# A nanobody against the strands and loop of an SRPBCC domain

A phenylalanine on a β-strand marks this site on the target, an SRPBCC domain-containing protein. Aspartates flank it, leucines lie on another strand, and a proline-bearing loop follows it in the chain.

Target sequence: MAEIALQVDVAAPRERLLAALDTREGLASWWTTELDRDGEDLLFTVPDAPQPLRLRRERADLERVAWRSVGVFPPAWQGTTVTWDFFDHPDGARQSLLLLRHLGWAVDAGPAVPVAAGRWAELVVRLKDYAQSGRPQPLFVPEPHPHPGVHAEAD

Starting nanobody: QVQLQESGGGLVQAGDSLRLSCAASGRTDSISSMGWFRQAPGKEREFVAGIYWLIGYTHYADFVKGRFTISRDNVKNTVYLQMNSLKPEDTAVYYCAASLNRNRLNEANDYSYWGQGTQVTVSS

Predicted structure:
Amino acid sequence: MAEIALQVDVAAPRERLLAALDTREGLASWWTTELDRDGEDLLFTVPDAPQPLRLRRERADLERVAWRSVGVFPPAWQGTTVTWDFFDHPDGARQSLLLLRHLGWAVDAGPAVPVAAGRWAELVVRLKDYAQSGRPQPLFVPEPHPHPGVHAEAD
Amino acid sequence: QVQLQESGGGLVQAGDSLRLSCAASGRTDSISSMGWFRQAPGKEREFVAGIYWLIGYTHYADFVKGRFTISRDNVKNTVYLQMNSLKPEDTAVYYCAASLNRNRLNEANDYSYWGQGTQVTVSS
């Protein structure tokens, strides 16, 4: 059964990681600037995608943030679970260990797994850097949606 | 409620090895981390080694210098401390500890459950 697991040290307390993962401002600071919410669902607009990535928030506390992929895009993500586990780091109270896992891949997911792993590696570095510095550097900056009635207008 | 029982202590010569065991019982599914601490006579209790259960992350005190290894047997709910190249200054009572939270491995105050201790004596 395929599994993606990435672990990093983060020079920031668990509270900073939770805020980076469970607020619109946080997610938009390291993943994509085009993020919407629909109830418990997070909709990430990424370049060249036919529709947003849709992740349902299932848990968010100082030990774990958990999402379930509930959208149709990417097809291989359907029904998979993403978890972020936080632990205090022995080196200090302002330091954390962070574990990302992406679980529940179908047996026929094939190359979708290593493609996702590569993307998670890019994203985790940006999450780490944002949590440590507070400086936004999102991986994706898609064109912002204009106000109703004017598409692709400069904002 | 978690109960911890250490074993494996004893009297050995400098350079010898010992393996300490700590068996956990009770609400063991709630354990987040386990650690080993030691206390020599007249000294404060000090951290030796710790492990987070979920991720297998281990951390060691600087004085260990690769001589000791902490490990876990998931089936037996037991942690071990393999102590190699023992020195007279390793003489102490060794305590097993468990925490239900993900606080720092090396802070005694973050552990809620403690064993009774096992004596390790290293003669020169």

Every structure and outcome here is computed, and no affinity is measured. Numbering runs sequentially along each chain, without an antibody scheme.

In the starting model, the nanobody's CDR2 covers that phenylalanine, F87, along with target L97 and L99. CDR3 follows the target strand from D85 to D88, and both CDRs reach the loop at target P90.

## The rim of the F87 patch and the base of CDR3

The first mutant carries L54D, replacing a CDR2 leucine that rests against target D85 and F87. So edited, the nanobody is predicted to bind less strongly, and the leucine stays. The aspartate finds no lasting partner, and binder R102 trades its main-chain hydrogen bond with target D88 for one with R14. A carboxylate is probably a poor neighbour for both an aromatic ring and another acid.

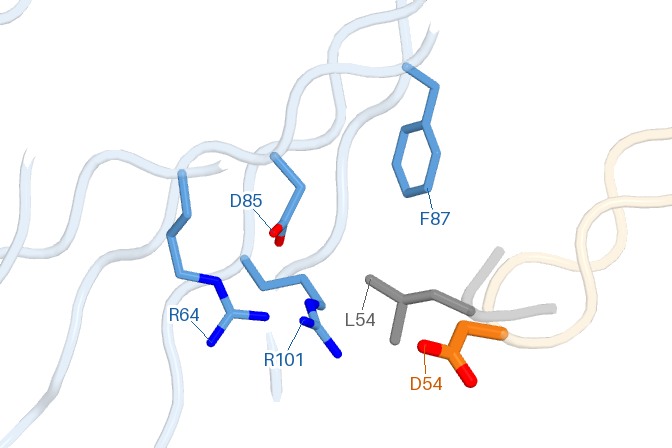
L54D, with the old side chain in gray, the new one in orange, and target R64, D85, F87 and R101 in blue. Each close-up shows one of several predicted models, with close polar atoms joined by dashes; only those that persist from model to model count as bonds in the text.

D110N neutralizes a CDR3 aspartate that has no persistent contact with the target. Grafting it onto the starting design improves the modelled grip, making this the best design so far. The asparagine also stays off the target, but binder R104 now leans on target D88. The effect may be indirect, through the conformation or charge of CDR3.

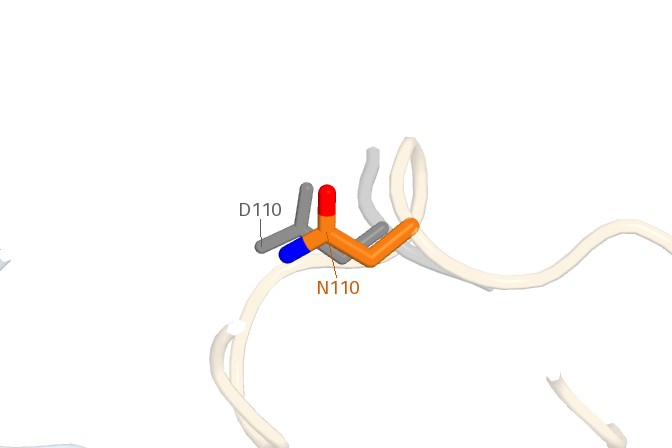
D110N, with no target residue near enough to draw.

L54V puts a shorter, β-branched side chain where leucine meets target D85 and F87. The computed verdict is impaired binding, and the replacement is dropped. Valine loses both partners and only grazes target R101, which suggests that this position needs reach as well as hydrophobicity.

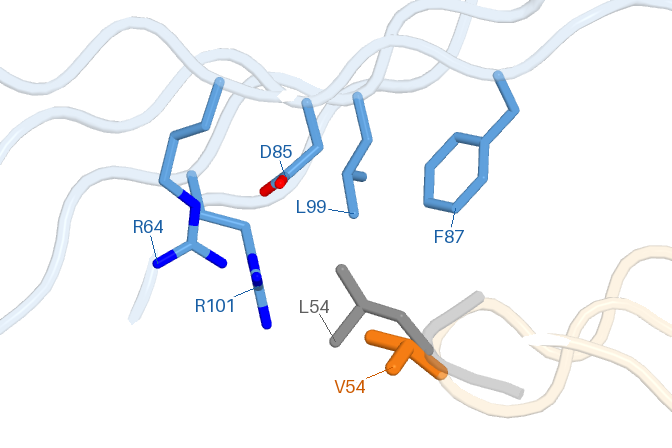
L54V beside target R64, D85, F87, L99 and R101.

## Along the target strand and into the P90 loop

The next mutant combines Y52K, I55L and N106Y. Binder Y52 lies against target F87 and L97 and hydrogen-bonds to the D88 backbone, I55 touches F87 and L99, and N106 sits against P90 and bonds to its backbone. With these replacements, a great deal of predicted affinity is lost, and none is kept. The nanobody can no longer be placed reliably, so there are no new contacts to interpret. Lysine on a hydrophobic patch is a plausible culprit, but the three effects cannot be separated.

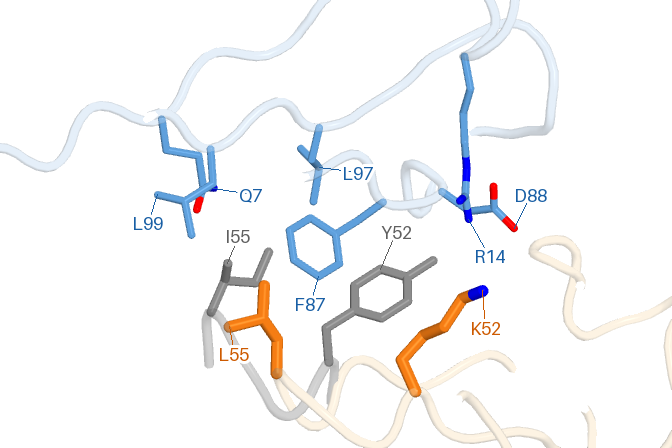
I55L and Y52K with target Q7, R14, F87, D88, L97 and L99.

R102H replaces a heavily engaged CDR3 residue. The arginine forms a salt bridge with target D85, lies along E63, D85 and F87, hydrogen-bonds to the backbones of E63 and F86, and pairs its main chain with that of D88, all close to the like charge of target R64. With histidine, modelled binding comes out weaker than for the best design so far, so arginine remains.

Histidine preserves those hydrogen bonds and adds others to E63, but the salt bridge is gone. CDR2 gains some packing, while binder R104, L105 and N106 give up contacts with the P90 loop. The shorter, mostly neutral ring probably cannot stand in for arginine opposite D85.

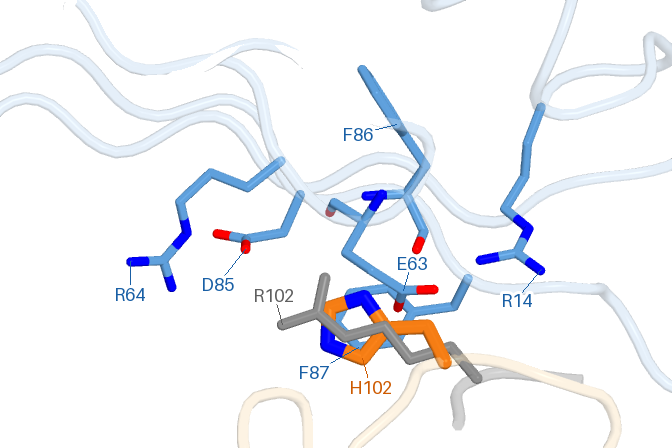
R102H among target R14, E63, R64, D85, F86 and F87.

L54W brings a bulky indole to the leucine's place against target D85 and F87. This nanobody is expected to bind far less strongly and is set aside. Tryptophan keeps F87 and reaches target R101, but loses D85. Aspartate and valine lose that contact too, so leucine's particular size and shape seem to matter.

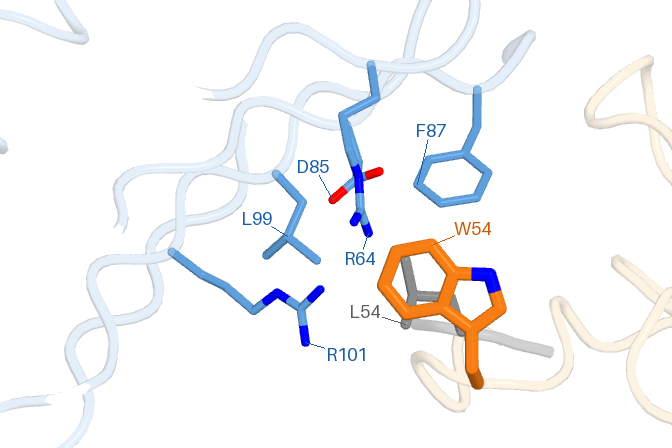
L54W beside target R64, D85, F87, L99 and R101.

R104P alters a CDR3 arginine that touches target D88, P90 and G92, bonding to D88 through its own main chain and to the P90 backbone through its side chain. The replacement greatly loosens the predicted grip and is discarded. Proline retains only the packing against D88, and binder N106 lets go of P90, although CDR2 picks up some contacts. Lacking both an amide hydrogen and a long polar side chain, proline likely undoes the hold on this loop.

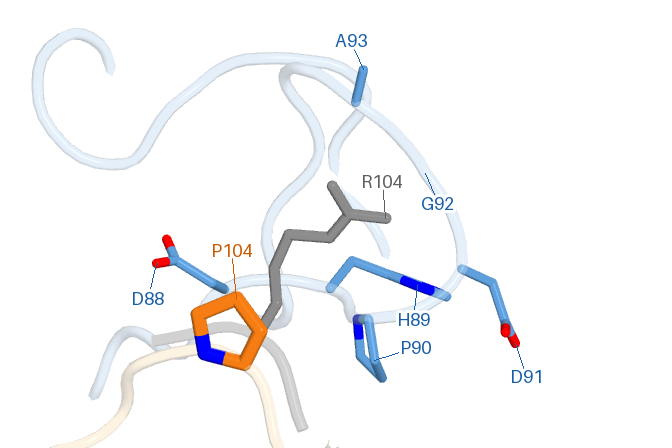
R104P with target D88, H89, P90, D91, G92 and A93.

## CDR3 around target P90 and R14

L105M exchanges a binder leucine lying against target P90 for methionine. The computed verdict is an improvement, and this becomes the best design so far. Methionine touches the same proline. Its flexible chain may settle more comfortably, but the contacts alone do not explain the gain.

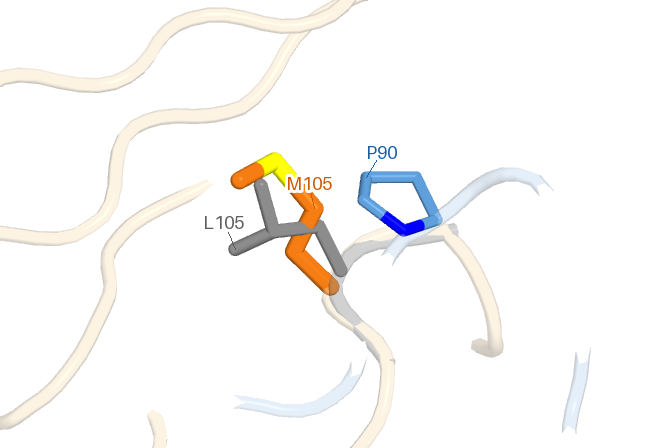
L105M next to target P90.

E107I makes a hydrophobic residue of a CDR3 glutamate with no stable partner on the target. Predicted affinity is neither gained nor lost, and glutamate is retained. Isoleucine finds no partner either, as one might expect outside the contact surface.

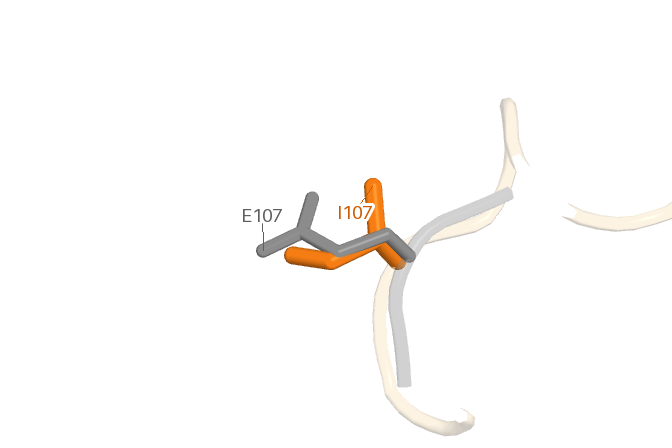
E107I, with no target residue within drawing distance.

N103W replaces the binder asparagine that hydrogen-bonds to target R14, a helix residue. With tryptophan, computed binding comes out weaker, so the asparagine stays. The indole merely brushes R14 and D88, and binder R104 loses its main-chain bond to D88. A small polar group seems better suited to these charged neighbours.

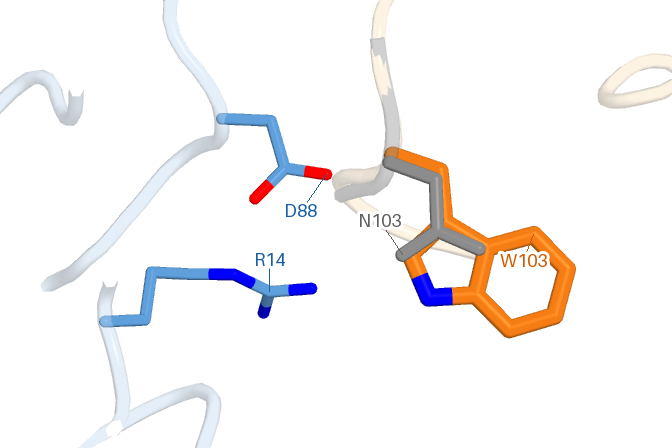
N103W with target R14 and D88.

## CDR1 and the aromatic residues of CDR2

S33A and M34V in CDR1 arrive together with W53L in CDR2, and none of the original residues holds a contact with the target. Edited this way, the nanobody is predicted to bind more strongly, and all three are carried forward. The new residues make no lasting target contact either. They might adjust how the binding loops are supported, but the contacts offer no explanation, and no single replacement can take the credit.

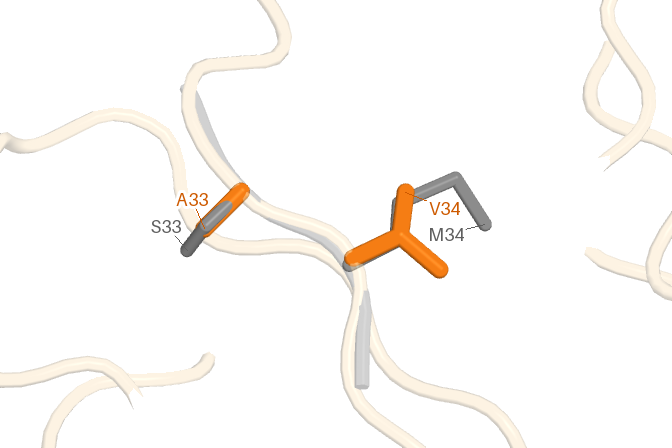
S33A and M34V, with no target residue close enough to show.

Y57F removes the hydroxyl from a binder tyrosine that, in the best design so far, hydrogen-bonds to target H89 and rests on P90 and L97. Grafting it in leaves the modelled grip essentially unchanged, and tyrosine is kept. Phenylalanine lies against all three residues, so the hydrogen bond appears dispensable while the ring is present.

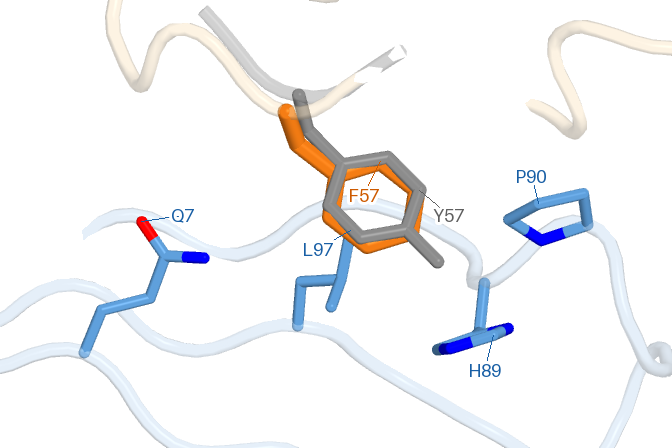
Y57F with target Q7, H89, P90 and L97.

Y57T takes the ring itself away from target H89, P90 and L97. Here the predicted verdict is impairment, and the mutant goes no further. Threonine reaches only L97, and binder N106 stops packing against P90, though R104 gains target A93. Taken with the phenylalanine result, this suggests that the ring serves to span the target's strand and loop.

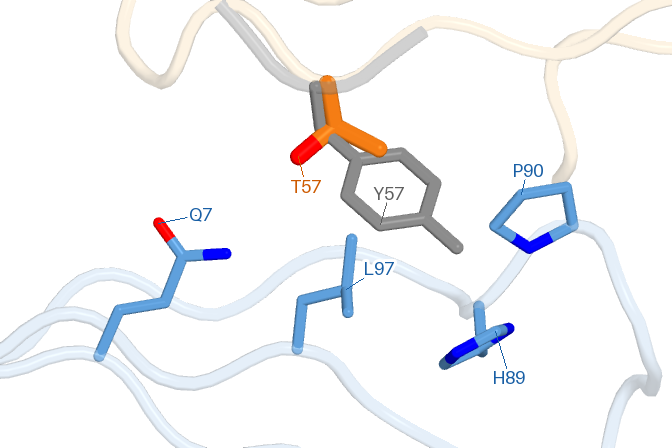
Y57T with target Q7, H89, P90 and L97.

Y52F strips the hydroxyl from the binder tyrosine that covers target F87 and L97 and bonds to the D88 backbone. As a result, computed affinity is about the same, and the design keeps tyrosine. The hydrogen bond disappears while the packing survives, implying that the ring does most of the work here too.

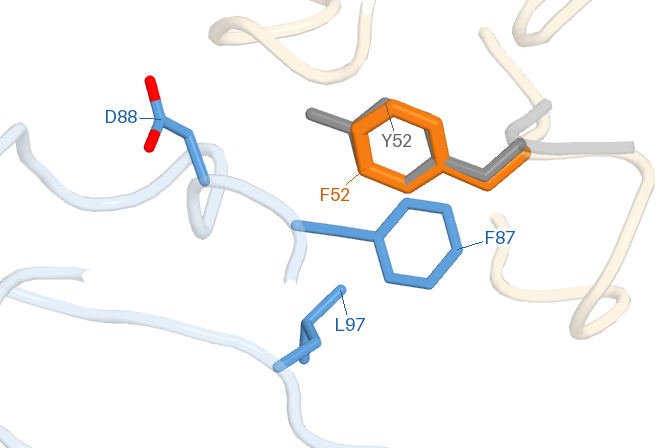
Y52F against target F87, D88 and L97.

## The charged border of the site

N101T changes a CDR3 asparagine that only skims target E63. With threonine, predicted binding comes out about equal to that of the best design so far, which stands. Threonine skims E63 in turn, so neither side chain seems to contribute much.

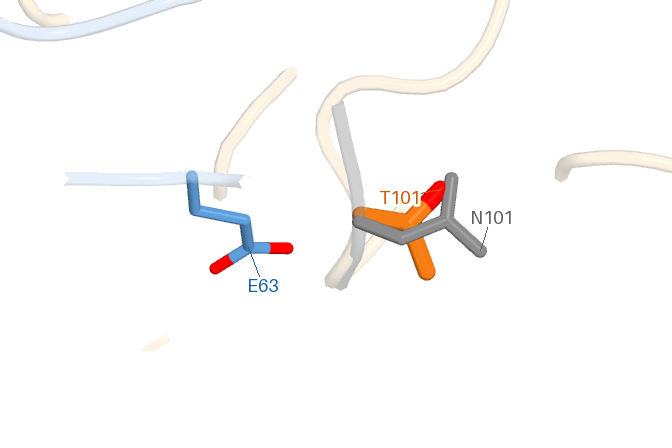
N101T near target E63.

R102Y puts tyrosine in place of the binder arginine that pairs with target D85 and bonds to the E63 and F86 backbones. This mutant is expected to bind less strongly and is not adopted. Tyrosine lies against E63, F86 and F87, and its main chain bonds to E63 and D88, but the salt bridge and arginine's side-chain hydrogen bonds are missing. Histidine also loses the salt bridge, which strengthens the case for a positive charge here.

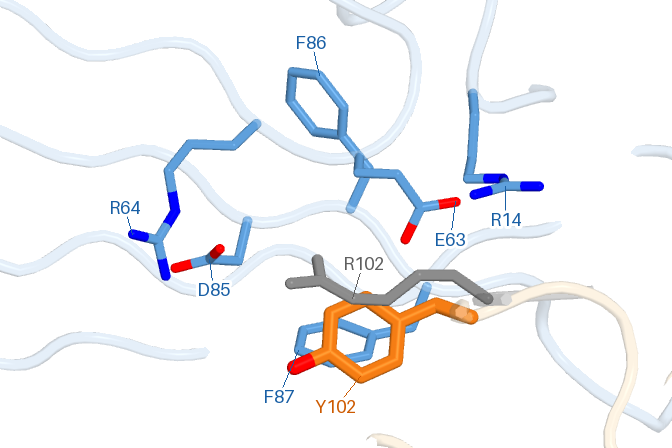
R102Y among target R14, E63, R64, D85, F86 and F87.

Y52E introduces an acid where the binder's tyrosine meets target F87, L97 and the D88 backbone. It loosens the modelled grip severely, and tyrosine stays. Glutamate touches only F87. Binder I55 loses L97, Y57 loses its bond to H89, and R102 loses its main-chain pairing with D88, while CDR3 gains contacts toward target E63 and R14. Since phenylalanine is tolerated, the likely trouble is exchanging a ring for a charge on a hydrophobic surface near D88.

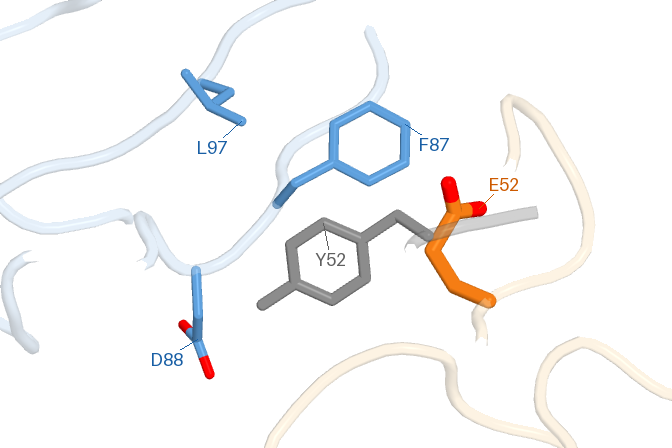
Y52E against target F87, D88 and L97.

N103I places a branched hydrocarbon where the binder's asparagine bonds to target R14. A large amount of predicted affinity is lost, and the replacement is left out. Isoleucine makes only glancing contact with D88. Binder R102 and R104 both lose their main-chain bonds to that residue, and the R102 backbone bonds to R14 instead. Together with the tryptophan result, this suggests that asparagine helps keep CDR3 aligned on the target strand.

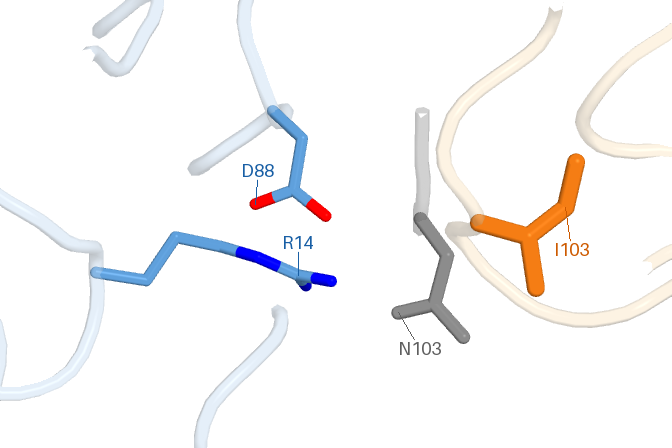
N103I with target R14 and D88.

## The whole interface

The best design overall carries S33A, M34V, W53L, L105M and D110N. It is predicted to bind far better than the starting nanobody, and its interface is modelled with confidence.

Final sequence: QVQLQESGGGLVQAGDSLRLSCAASGRTDSISAVGWFRQAPGKEREFVAGIYLLIGYTHYADFVKGRFTISRDNVKNTVYLQMNSLKPEDTAVYYCAASLNRNRMNEANNYSYWGQGTQVTVSS

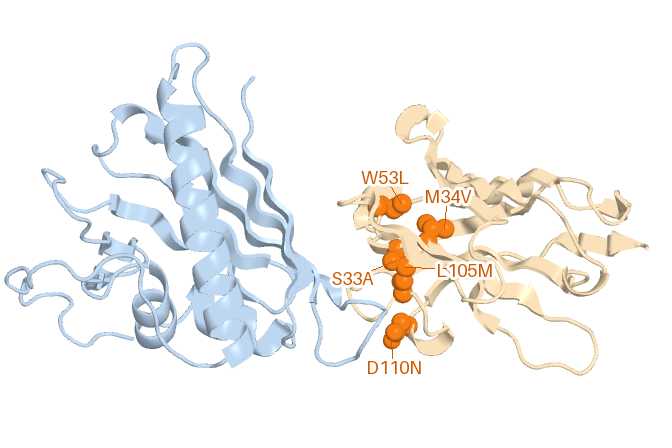
The final complex, with the target in pale blue, the binder in pale orange and the side chains that differ from the start as orange spheres.

The predicted gains come from around an interface core whose residues stay the same. Even M105, which touches target P90 when introduced, is not among the final model's steady contacts.

Over target F87, L97 and P90, the predictions favor aromatic rings at binder positions 52 and 57, with the hydroxyls optional when removed singly. At 54 they prefer leucine to a shorter, bulkier or acidic residue. Along the target strand and loop, they favor arginine at 102 facing D85, a small polar asparagine at 103 facing R14, and a residue at 104 that can hydrogen-bond through both main chain and side chain, as arginine does. Methionine is preferred to leucine at 105. Binder I55, H59 and N106 also line the interface, though none is tested alone.

What the predictions disfavor is an acid against the F87 patch, loss of the ring at 57, a neutral ring at 102, and replacements that disturb CDR3's main-chain bonds to target D88, whether a large hydrophobic residue at 103 or proline at 104.